The target is a bacterial DUF2442 domain-containing protein.

Target sequence: MKLINIEPRNDYILRIYLDDNSVVDFDVKAELERIPCYKSLYDKALFNAVQFKNKRVFWNDQCDFHLDQILERGRVVG

Starting antibody Fv, numbered sequentially along each chain: VH: DVQLQQSGAELVRPGASVKLSCKASGYTFTDYFMHWVKQTPVHGLEWIGAIFPKNDYTAYSQKFKGKATKTADKSSSTAYMELRSLTSEDSAVYYCTIQRPGLAYFDYWGQGTLVTVSS VL: DIVMTQSPKSMSMSVGERVTLSCKASENIRNKLSWYQQKPEQSPKLLIYGASTRYTGVPDRFTGSGSATDFTLTLSSVQAEDLADYYCGQLFGKTVTFGAGTKLELK

All structures and binding outcomes described here come from computation, and none has been measured.

In the variant with heavy D56→G and light G93→S, predicted recognition of the target is poorer than in the starting design. Heavy 56, in CDR-H2, makes no steady contact either way. Light G93, in CDR-L3, forms a backbone-to-backbone hydrogen bond with target D20, whereas serine only grazes target N21. Heavy G102 and L103 also lose their backbone bonds to N21, and light K94 stops packing on D20. The loop may need glycine's flexibility, though the paired mutations leave that unproven.

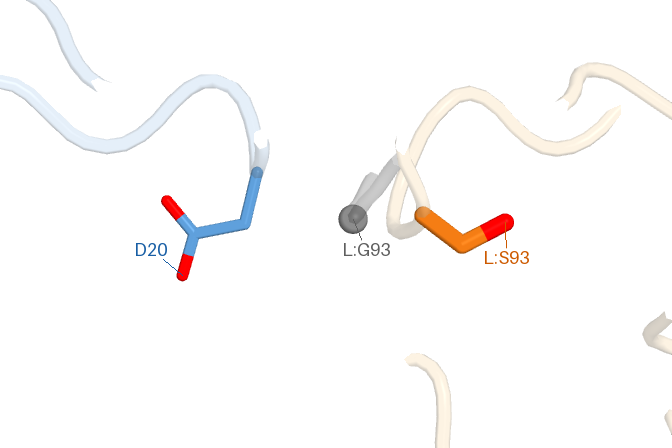
Light G93→S beside target D20, with the old side chain gray, the new one orange and the target blue. Each close-up shows one of several predicted models, with close polar atoms joined by dashes; the description keeps to bonds found in a majority of the models.

Heavy Q99→Y with heavy A104→Y yields a binder predicted to grip the target far less firmly than the starting design. In CDR-H3, Q99 hydrogen-bonds to target N21 and A104 lightly touches it. The variant cannot be placed reliably on the target, perhaps because two aromatic rings crowd this small polar site.

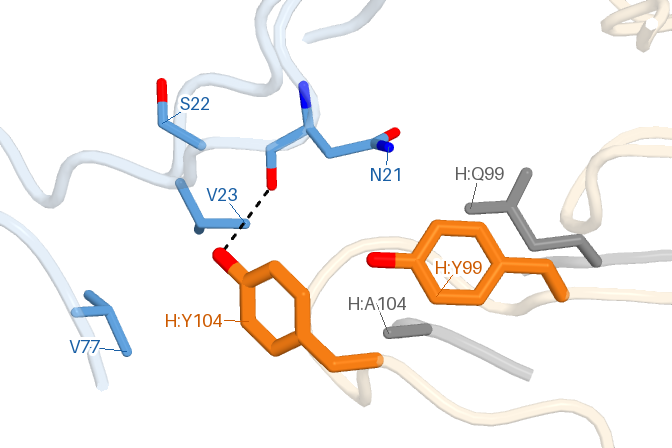
Heavy Q99→Y and A104→Y near target N21, S22 and V23.

Were the binder to take on heavy P101→L and light N31→T, the expected result would be an improvement in binding. In CDR-H3, proline packs only against target Y17, while leucine also reaches I4 and N5. Light 31, in CDR-L1, has no steady contact before or after. The broader packing plausibly outweighs the loss of heavy R100's salt bridge to target E7 and the backbone bonds from heavy G102 and L103 to N21. Both mutations enter the working design.

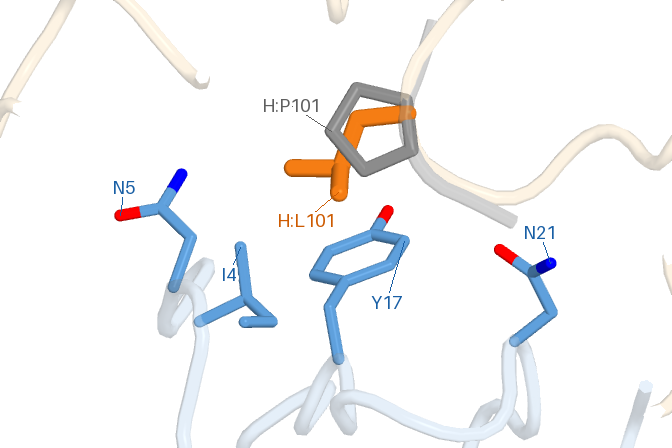
Heavy P101→L with target I4, N5, Y17 and N21.

Heavy F33→N with heavy N55→L greatly weakens predicted binding relative to the working design. F33, in CDR-H1, packs against target I4, and N55, in CDR-H2, hydrogen-bonds to that residue's backbone. No dependable binding mode emerges for the variant. A likely reason is that it puts a polar group by the hydrophobic side chain and a nonpolar one by the backbone.

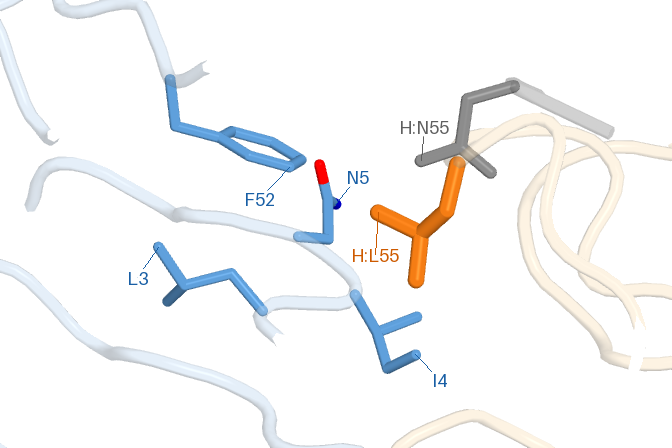
Heavy N55→L, laid onto the earlier design's pose, near target I4, N5 and F52.

In the variant with heavy L103→E and light F92→A, modelled recognition improves over the working design. L103, in CDR-H3, has no steady contact, and glutamate just brushes target N21. Light 92, in CDR-L3, skims target D20 as either residue, and heavy L101 stops packing on I4. These contacts do not explain the gain. Both mutations are carried forward.

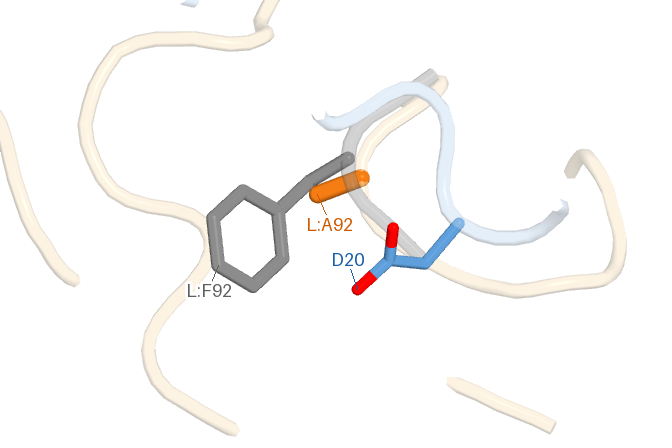
Light F92→A beside target D20.

Heavy Y57→K with heavy Q99→E yields a binder expected to hold the target much less firmly than the working design, with no reliable placement. Y57, in CDR-H2, packs on target I4, and Q99 bonds to N21. Lysine lacks the ring's flat surface and glutamate cannot donate a hydrogen bond as glutamine does, so either could be responsible.

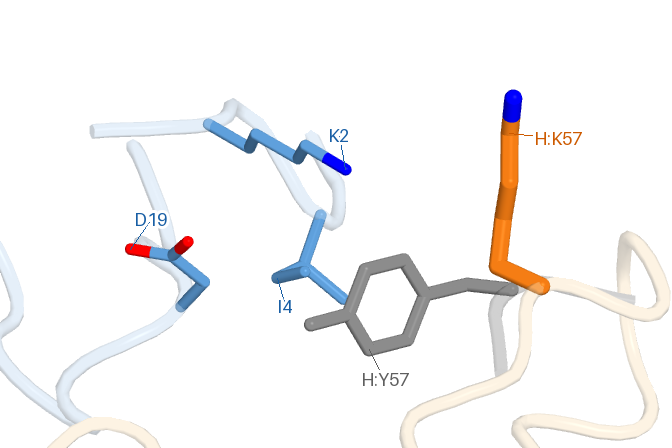
Heavy Y57→K, laid onto the earlier design's pose, near target K2, I4 and D19.

Were the working design to take on heavy D56→G alone, predicted binding would be about the same. Neither residue makes steady contact. Light K94 loses its salt bridge to target D19, apparently at little cost. The result points toward light G93→S as the trouble in the earlier pair, although the background now differs. The mutation is not kept.

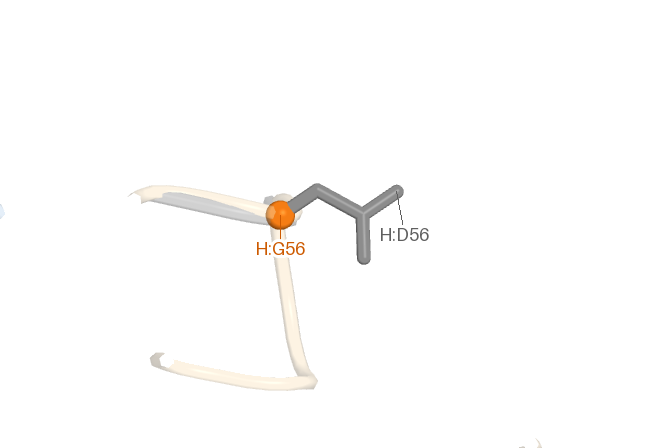
Heavy D56→G, with no target residue close enough to draw.

Light A92→N with light K94→N weakens computed binding. Light 92 still only skims target D20. K94, in CDR-L3, packs on target D19 and forms a salt bridge with it; asparagine keeps the packing but replaces the bridge with a backbone-to-backbone bond. Heavy L101 regains I4 and light R30 bonds to the D20 backbone, without rescuing the variant. Losing a positive charge beside two aspartates may matter, but the previous variant shed the same bridge with little effect.

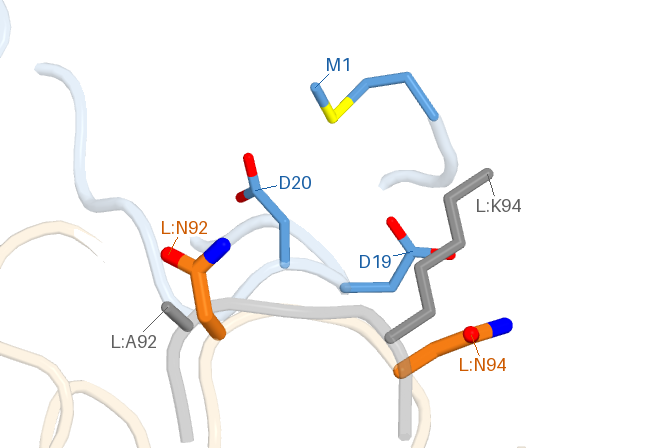
Light A92→N and K94→N near target M1, D19 and D20.

In the heavy N55→Y variant, predicted recognition is far poorer than in the working design. Tyrosine gives up the bond to the target I4 backbone, instead bonding to target N5 and packing on N5 and target F52. Meanwhile heavy F52 loses its packing on N5. The new contacts seem a poor trade for a short amide that fits against the strand's backbone.

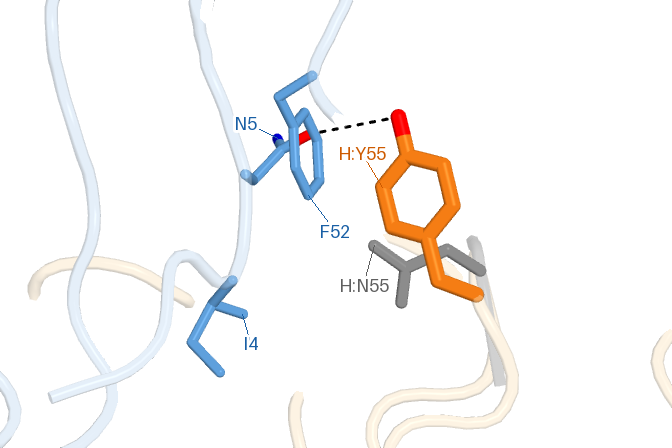
Heavy N55→Y with target I4, N5 and F52.

Light K32→T yields a binder that, in the model, grips far less firmly than the working design. This CDR-L1 lysine hydrogen-bonds to the backbone of target N21, while threonine makes no steady contact. It is probably too short to reach, and it also removes a positive charge near target D20.

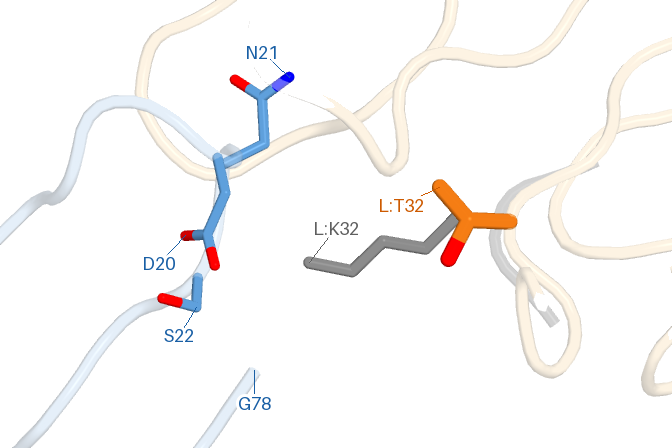
Light K32→T near target D20, N21, S22 and G78.

Were the binder to take on heavy Y57→D and light L91→E, the predicted result would be a large loss of binding. Y57 packs on target I4, and L91, in CDR-L3, bonds through its backbone to N21. The variant finds no convincing position. Its added acids may be repelled by target D19 and D20, and the ring against I4 is again gone.

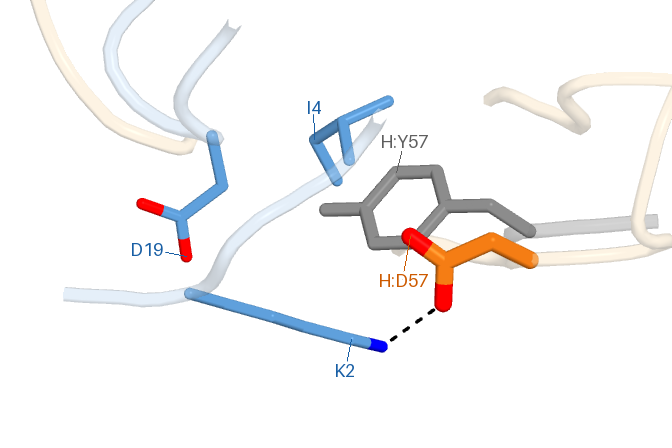
Heavy Y57→D, laid onto the earlier design's pose, near target K2, I4 and D19.

Heavy Q99→L weakens predicted binding. Leucine is close to glutamine in size but lacks its amide, so the hydrogen bond to target N21 becomes a faint touch. Heavy E103 gains a backbone bond to N21, which does not appear to compensate. This single mutation suggests that the amide itself matters.

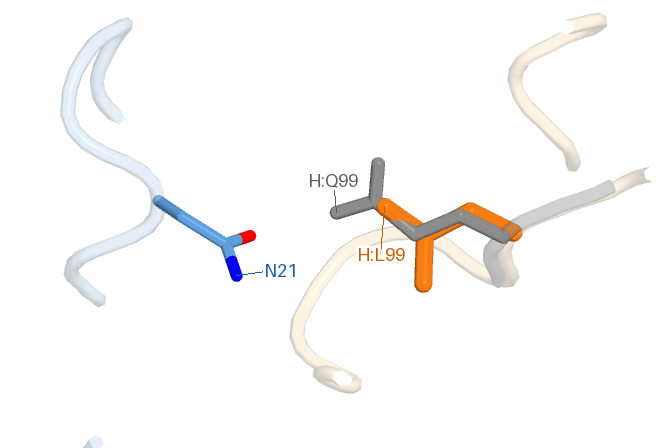
Heavy Q99→L beside target N21.

In the heavy L101→V variant, computed recognition falls below that of the working design. Leucine packs on target N5 and Y17, while the shorter valine reaches only Y17, as proline did. Spanning both strands therefore seems more important than hydrophobicity alone.

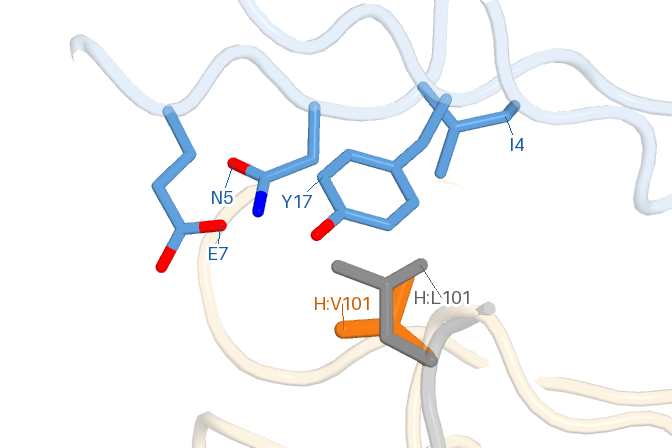
Heavy L101→V with target I4, N5, E7 and Y17.

Heavy Y32→R yields a binder predicted to grip more firmly than the working design. Neither residue at this CDR-H1 position makes steady contact, but heavy E103 gains a backbone bond to target N21. The effect may be indirect, through the positioning of CDR-H3. The mutation joins the working design.

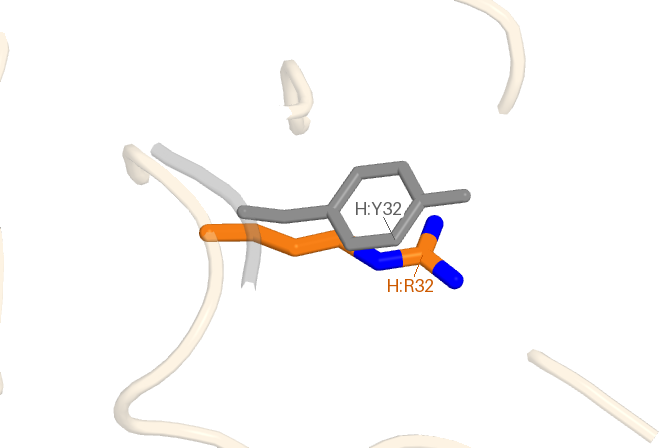
Heavy Y32→R, with no target residue near enough to be shown.

Were the binder to take on heavy L101→G and light L91→F, the expected result would be a severe loss of binding, with no trustworthy placement. Glycine removes the side chain that packs on target N5 and Y17, and phenylalanine might displace the light 91 backbone from its bond to N21. Their shares cannot be separated.

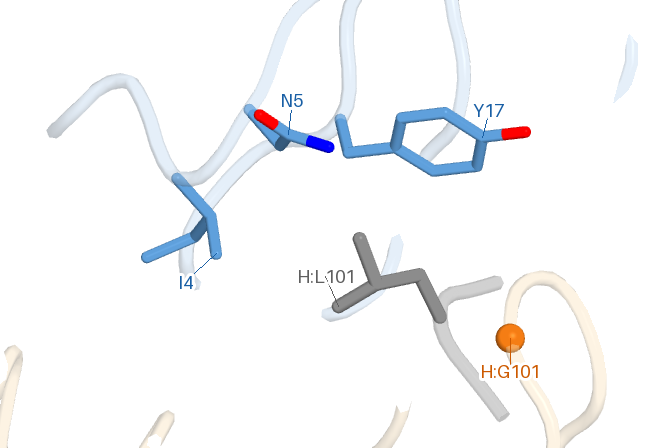
Heavy L101→G, laid onto the earlier design's pose, near target I4, N5 and Y17.

The best design overall carries heavy Y32→R, P101→L and L103→E with light N31→T and F92→A. It is predicted to bind far better than the starting design, with a confidently modelled interface.

Final sequence: VH: DVQLQQSGAELVRPGASVKLSCKASGYTFTDRFMHWVKQTPVHGLEWIGAIFPKNDYTAYSQKFKGKATKTADKSSSTAYMELRSLTSEDSAVYYCTIQRLGEAYFDYWGQGTLVTVSS VL: DIVMTQSPKSMSMSVGERVTLSCKASENIRTKLSWYQQKPEQSPKLLIYGASTRYTGVPDRFTGSGSATDFTLTLSSVQAEDLADYYCGQLAGKTVTFGAGTKLELK

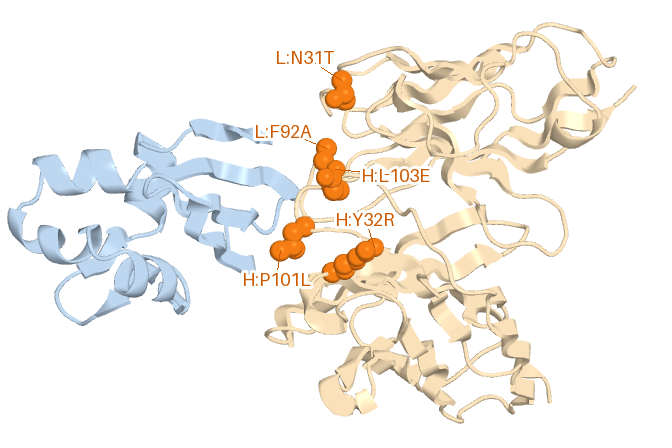
The final complex, with the target pale blue, the binder pale orange and the changed side chains as orange spheres.

The predictions favor a binder that covers target I4, N5 and Y17 while hydrogen-bonding around N21. Aromatic rings at heavy 33, 52 and 57 pack on I4, a short amide at heavy 55 meets its backbone, and heavy K54 bonds to N5. Heavy 101 does best with a hydrophobic side chain long enough to span N5 and Y17. Target N21 is best served by glutamine at heavy 99 and lysine at light 32, backed by the backbones of heavy 102, heavy 103 and light 91. Beside target D19 and D20, glycine at light 93 and lysine at light 94 are favored, on evidence from paired mutations only. Arginine at heavy 32 is worth keeping despite its lack of direct contact.

The predictions argue against trading heavy N55 or Q99 for hydrophobic or aromatic residues, and against shortening heavy L101 or light K32. Less certainly, they also disfavor polar or charged replacements for the rings around target I4, and replacing light L91.